Client: The target is ZnuA, the high-affinity zinc uptake system protein of Veronia nyctiphanis, and the design is a 70-residue minibinder.

Target sequence: MWLGPDQALAIAKAITKQLVTVDAKNADYYHSNLQKVTKDIEVAKGEIKARLSNYTNQGYFVFHDAYGYFEEAFGLKQTGHFTVDPDRKPGAKTLVKIREALVKNQAQCVFTEPQFNDGFVKSVSKHTKTKVVALDPLGISIPKNGRYVDFLYSLGNKFTECFER

Starting design: SRIIFRFQLRNGTPLYVQFVRDGEDEDDIYRLKLRIEGGISISFRSPKELLRDVLRPLRAIIDELVPPPQ

How does the design sit?

Consultant: Its helix lays Val54, Pro57, Ala60, Ile61 and Leu65 along a largely hydrophobic surface that includes target Trp2, Leu3, Ala12, Ile15, Tyr148 and Phe151. Alongside, its strands cover target Ile11, Ala14, Gln18 and Tyr69. Binder Arg52 forms a salt bridge with target Asp87, and binder Asp53 hydrogen-bonds to target His64. All structures, and every mutation's effect on binding, are computed rather than measured.

Client: What does L51A do?

Consultant: Leu51, in the binder's helix, has no lasting contact with the target. The variant ranks far lower. Alanine makes no steady contact either, but the binder shifts, losing strand contacts with target Ile15, Gln18 and Leu19. The leucine may support the binder's own fold.

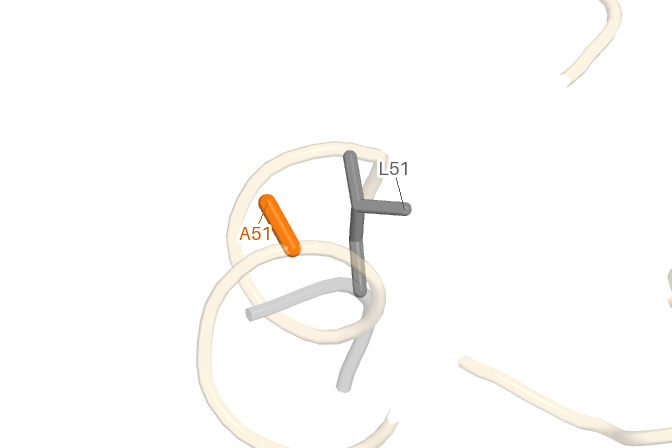
L51A, with the old side chain gray and the new one orange; target residues, otherwise blue, are too distant to appear. Throughout, dashed lines are the polar contacts of just the one model drawn; the text follows the consensus of the predictions, so the two can differ.

Client: What about R10P/E64Q?

Consultant: Binder Arg10 sits in a loop without a steady partner. Glu64, on the helix, rests against target Val37 and Arg147 and hydrogen-bonds to the Tyr148 backbone, near the like-charged Asp40. The pair comes out behind in the prediction. Glutamine keeps those contacts without the repulsion, while proline only grazes the target. Proline may constrain the loop unhelpfully, though this variant cannot separate the two effects.

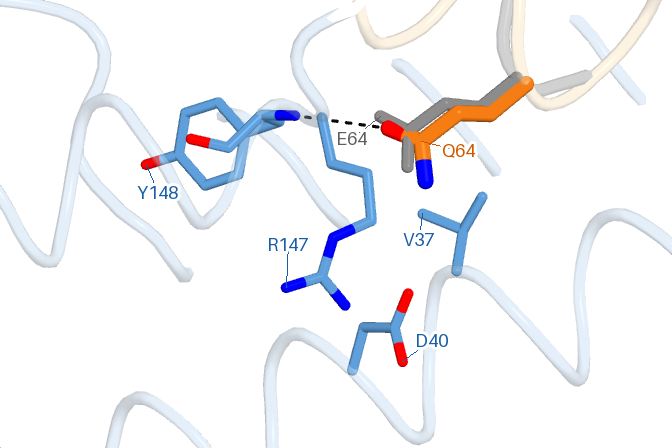
E64Q beside target Val37, Asp40, Arg147 and Tyr148.

Client: And E37P/A60L?

Consultant: Binder Glu37, in a loop, touches target Val22, and binder Ala60 lies against target Arg147 and Phe151. This combination is computed to be unfavorable. Proline gives up Val22, and neighboring binder Ile36 loses its backbone hydrogen bond to target Gln18. Leucine trades target Phe151 for Gly146 and Tyr148. Either a distorted loop or a crowded helix could be responsible.

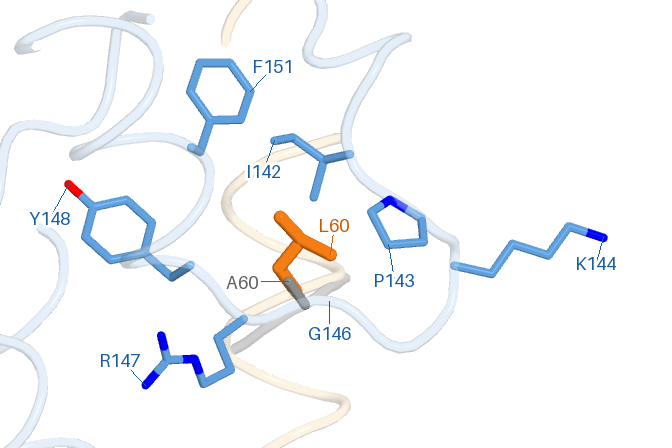
A60L near target Gly146, Arg147, Tyr148 and Phe151.

Client: How does I36N/P57R fare?

Consultant: Binder Ile36, on a strand, touches target Gln18 and Leu19, while binder Pro57 meets target Leu3, Tyr148 and Phe151. The variant ranks lower. Asparagine touches only target Val22. Arginine keeps proline's partners, but the polar links to target Asp87 and His64 disappear. Losing a hydrophobic strand residue and fitting in a long cation are both plausible costs.

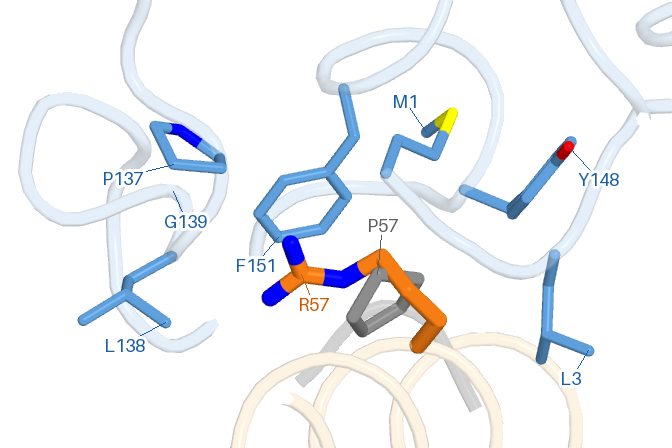
P57R among target Leu3, Tyr148 and Phe151.

Client: What happens with L65F?

Consultant: Binder Leu65 nestles among target Ala12, Ile15 and Leu34, its backbone hydrogen-bonded to Asn33. The mutation is predicted to weaken binding greatly. The ring also reaches target Leu19 and Val37, but the hydrogen bond goes. Touching more residues need not mean fitting better, and this site probably suits leucine's smaller, more flexible shape.

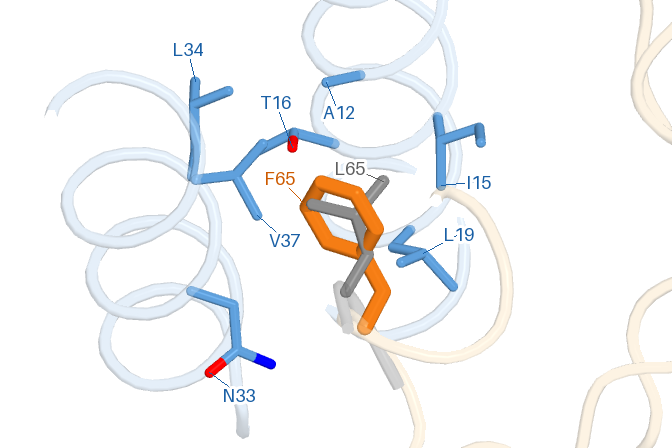
L65F among target Ala12, Ile15, Leu19, Asn33, Leu34 and Val37.

Client: And G39A/E64Q?

Consultant: Binder Gly39, on a strand, just brushes target Gln18, and binder Glu64 has its contacts with target Val37, Arg147 and Tyr148. The prediction puts this variant behind. Glutamine again preserves those contacts, alanine finds no partner, and binder Ile36 leaves target Leu19. Glycine may permit a backbone shape that alanine disfavors, but its effect is not isolated.

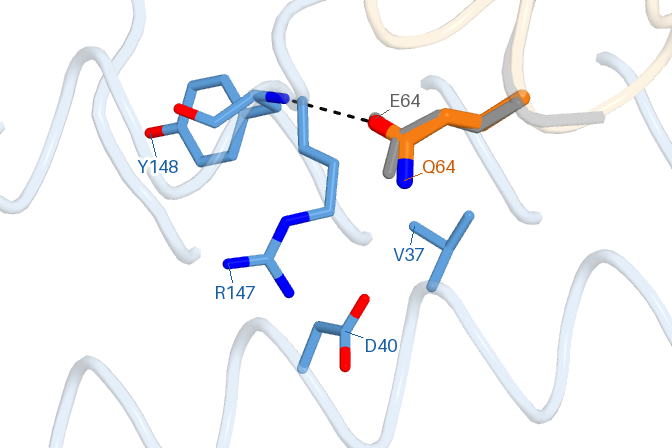
E64Q with target Val37, Asp40, Arg147 and Tyr148.

Client: What does L9A do?

Consultant: Leu9, on the binder's first strand, scarcely reaches target Leu19. The variant ranks higher, so L9A enters the parent sequence. Alanine settles against target Asp23, binder Arg10 engages target Asp23 and Asn26, and binder Phe7 meets target Ile15, although binder Leu34 and Ile36 lose contacts. The smaller side chain seems to let this edge of the binder approach more closely.

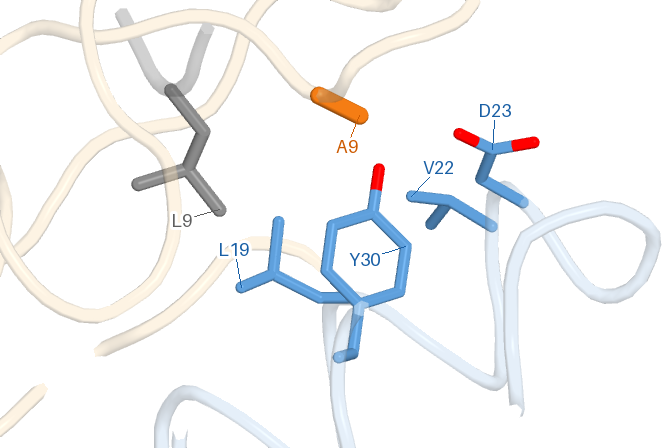
L9A near target Leu19, Val22, Asp23 and Tyr30, with the old binder laid onto the new pose.

Client: On that parent sequence, what about P57H/A60I?

Consultant: Binder Pro57 now touches target Met1, Leu3, Tyr148 and Phe151, and binder Ala60 touches target Arg147. The pair is computed to be strongly unfavorable. Both new residues contact target Tyr148 and Phe151, but the recently gained contacts of binder Phe7 and Ala9 vanish. Added bulk on the helix may lever that edge away.

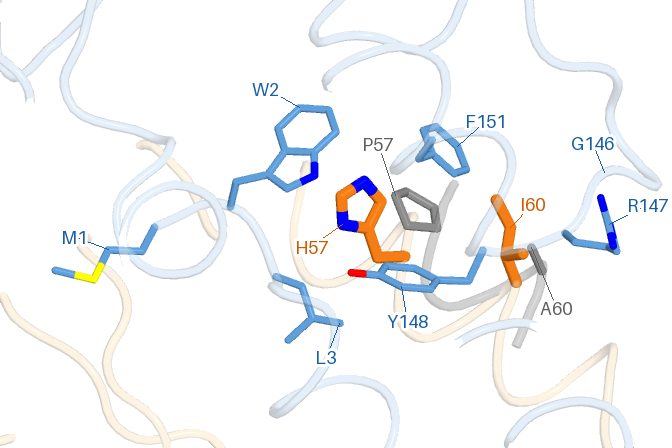
P57H/A60I against target Trp2, Leu3, Arg147, Tyr148 and Phe151.

Client: And E49D?

Consultant: Binder Glu49, in the loop before the helix, skims target Asp85 and Pro86. This variant comes out far behind in the prediction. Aspartate lies close to target Asp85 and Asp87, and contacts with target Asp23 are lost. The shorter side chain probably has less freedom to steer its charge away from the acidic loop.

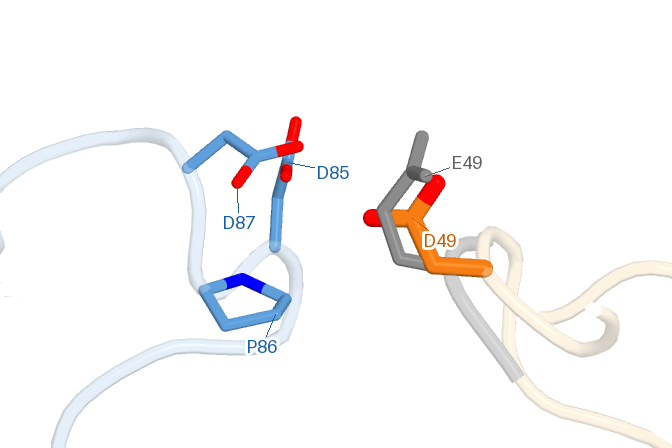
E49D beside target Asp85, Pro86 and Asp87.

Client: What does E64Q do alone?

Consultant: Binder Glu64 still contacts target Val37, Arg147 and Tyr148, close to Asp40. Predicted binding is about unchanged, and the parent sequence keeps glutamate. Glutamine retains the packing and hydrogen bond, so removing the charge apparently gains little. That casts suspicion on R10P and G39A in the earlier pairs, although their parent sequence differs.

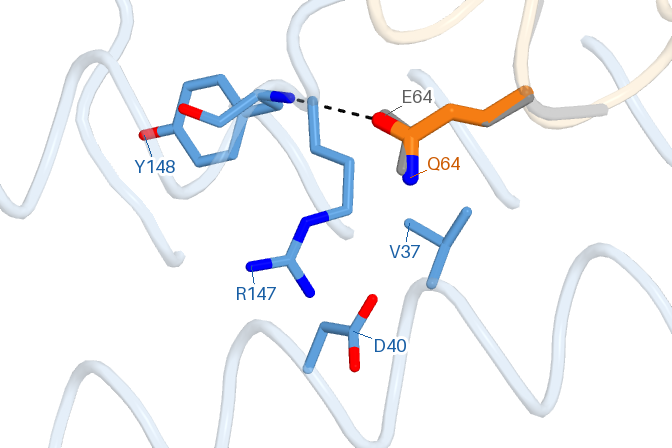
E64Q facing target Val37, Asp40, Arg147 and Tyr148.

Client: How about A60Y?

Consultant: Binder Ala60 touches only target Arg147. Tyrosine here is predicted to weaken binding sharply. It packs widely and hydrogen-bonds to the backbone of target Ile142 and Pro143, yet the binder moves and loses contacts with target Asp23. Along with the leucine and isoleucine variants, this suggests that position 60 needs to stay small.

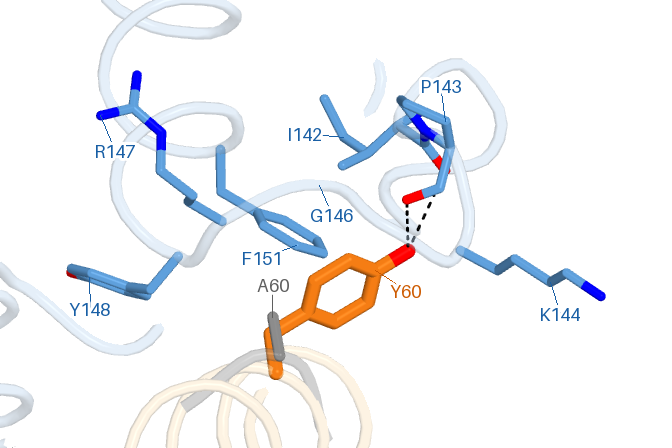
A60Y among target Ile142, Pro143, Lys144, Arg147 and Phe151.

Client: And F44Y/R52E?

Consultant: Binder Phe44, on a strand, lies against target Trp2, Gln7 and Ile11. Binder Arg52 pairs with target Asp87 and touches Phe116. The variant ranks much lower. Neither replacement holds a steady contact, and the backbone hydrogen bond to target Tyr69 breaks. Reversing the charge near an aspartate and adding a hydroxyl at a packed site could each contribute.

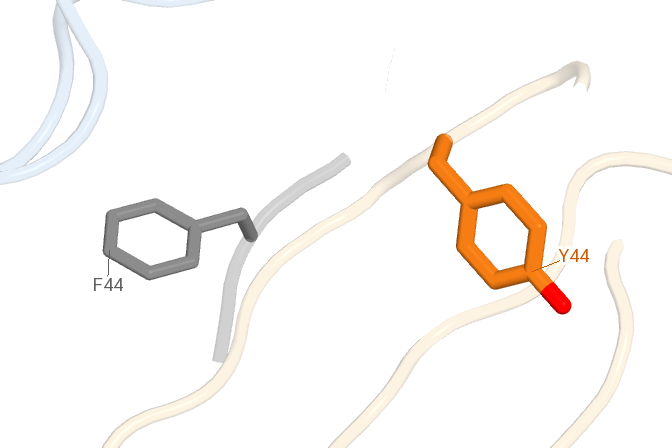
F44Y, with the old binder laid onto the new pose and no target residue near enough to draw.

Client: What about I40P/P57E?

Consultant: Binder Ile40, on a strand, touches target Lys17, while binder Pro57 sits against target Met1, Leu3, Tyr148 and Phe151. The pair is predicted to strengthen binding, and both mutations join L9A in the parent sequence. The new proline rests on target Ala14. Glutamate lies along target Trp2, Leu3 and Phe151 and hydrogen-bonds to the Leu3 backbone, which proline's side chain cannot do. That bond may help, but neither mutation can take sole credit.

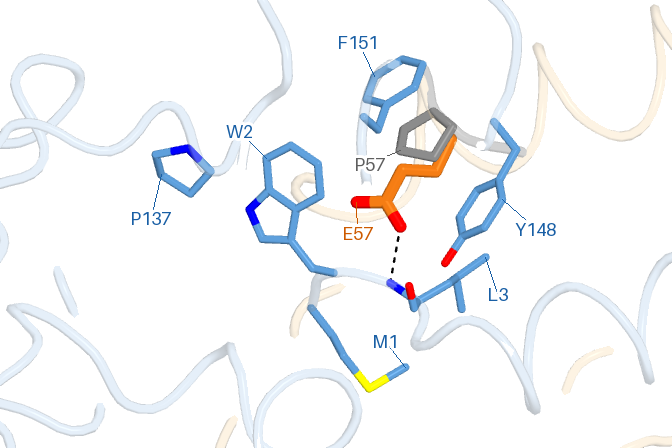
P57E beside target Met1, Trp2, Leu3 and Phe151.

Client: From there, what does E57D do?

Consultant: Binder Glu57 combines that backbone bond with packing on target Trp2, Leu3 and Phe151. Shortening it is computed to be unfavorable. Aspartate bonds to the backbone of target Trp2 and Leu3 but no longer touches Phe151, and binder Lys48 leaves target Val84 and Asp85. Glutamate's extra methylene probably allows bonding and packing together.

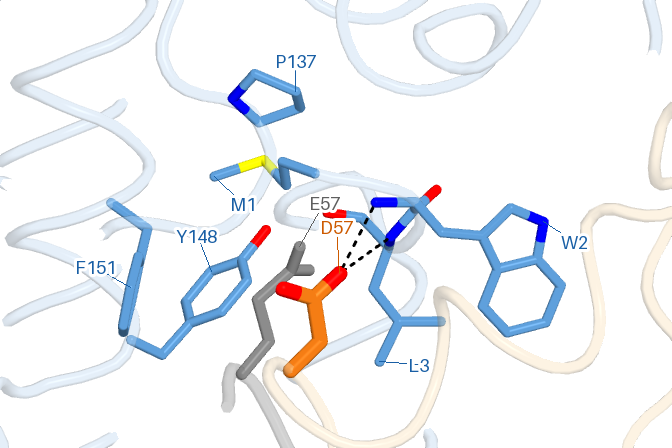
E57D near target Met1, Trp2, Leu3 and Phe151.

Client: And R10P/R56E?

Consultant: Binder Arg10 now hydrogen-bonds to target Asp23, Tyr29 and Tyr30, and Arg56, on the binder's helix, stretches over target Gly139, Ile140 and Phe151. In the prediction, this pair falls far behind. Proline touches only Tyr30 and glutamate only Phe151, while binder Ala9 and Asn11 lose links to Asp23. Proline lacks a backbone NH, which could disrupt the loop's bonding, though either mutation may be costly.

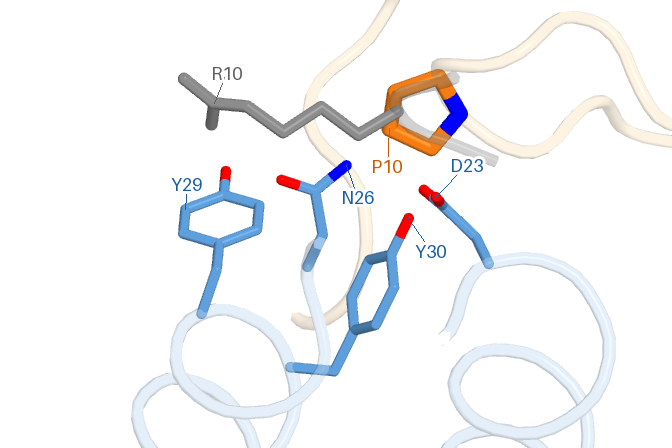
R10P beside target Asp23, Asn26, Tyr29 and Tyr30.

Client: How does L50Q/R56E fare?

Consultant: Binder Leu50, in a loop, touches target Met1 and Ala66 and shares a backbone hydrogen bond with Met1. Binder Arg56 covers target Gly139, Ile140 and Phe151. The variant ranks lower. Glutamine exchanges target Met1 for Trp2, glutamate again keeps only Phe151, and the salt bridge to target Asp87 is lost. Both R56E variants suggest that arginine's reach matters, but neither isolates it.

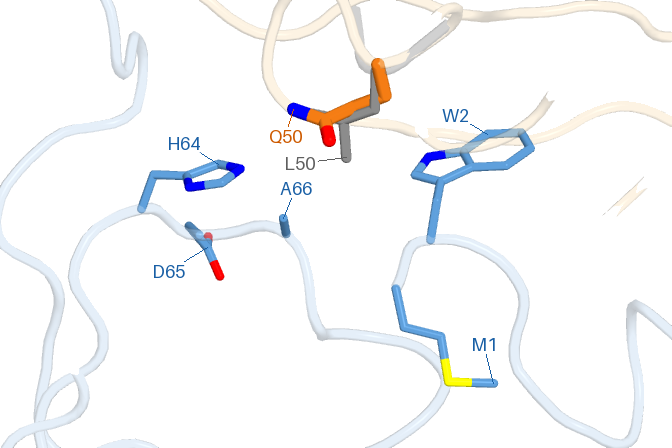
L50Q near target Met1, Trp2, His64 and Ala66.

Client: What about E64I?

Consultant: Binder Glu64 leans on target Val37 and Arg147 and bonds to the Tyr148 backbone. Isoleucine is predicted to weaken binding. It keeps Val37 and gains a backbone hydrogen bond to target Asn33, but loses Arg147 and Tyr148. Since glutamine is tolerated, a long hydrogen-bonding side chain seems to matter more here than charge.

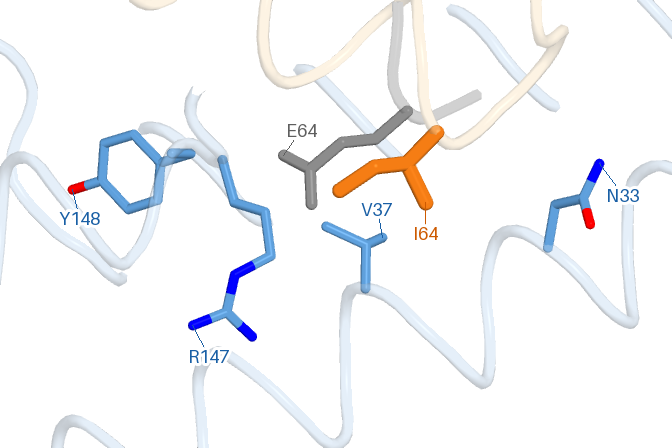
E64I among target Asn33, Val37, Arg147 and Tyr148.

Client: Which design is best overall?

Consultant: The one carrying L9A/I40P/P57E. It ranks far higher than the starting design, and its interface is predicted with confidence.

Final design: SRIIFRFQARNGTPLYVQFVRDGEDEDDIYRLKLRIEGGPSISFRSPKELLRDVLRELRAIIDELVPPPQ

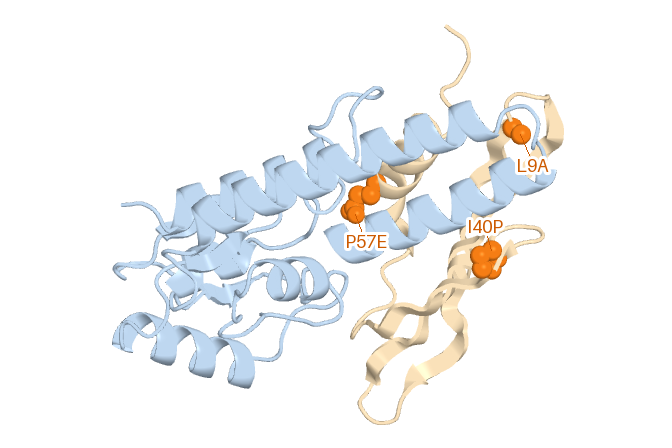
The final complex, with the target pale blue, the binder pale orange and the side chains of L9A/I40P/P57E as orange spheres.

Client: What does this target want from a binder?

Consultant: The predictions favor a hydrophobic center, with binder Phe7, Ile36, Phe44, Ile61 and Leu65 covering the target helix that runs through Gln7 to Leu19. Around it they favor polar anchors on the binder: Arg10 and Asn11 at target Asp23, Arg52 at target Asp87, and Asp53 at target His64. Binder position 57 does better with glutamate than aspartate for meeting both the target's Leu3 backbone and Phe151, and position 64 accepts glutamate or glutamine. Binder Pro40, Leu50 and Arg56 belong to the favored interface too, though the evidence for each comes from paired mutations.

The predictions also favor small residues at binder positions 9 and 60, and leucine over alanine at 51, even without a target contact. They disfavor an aromatic ring at 60 or 65, aspartate at 49 beside the target's acidic loop, and isoleucine at 64. Less certainly, they disfavor proline at 10 and charge reversal at 52 or 56.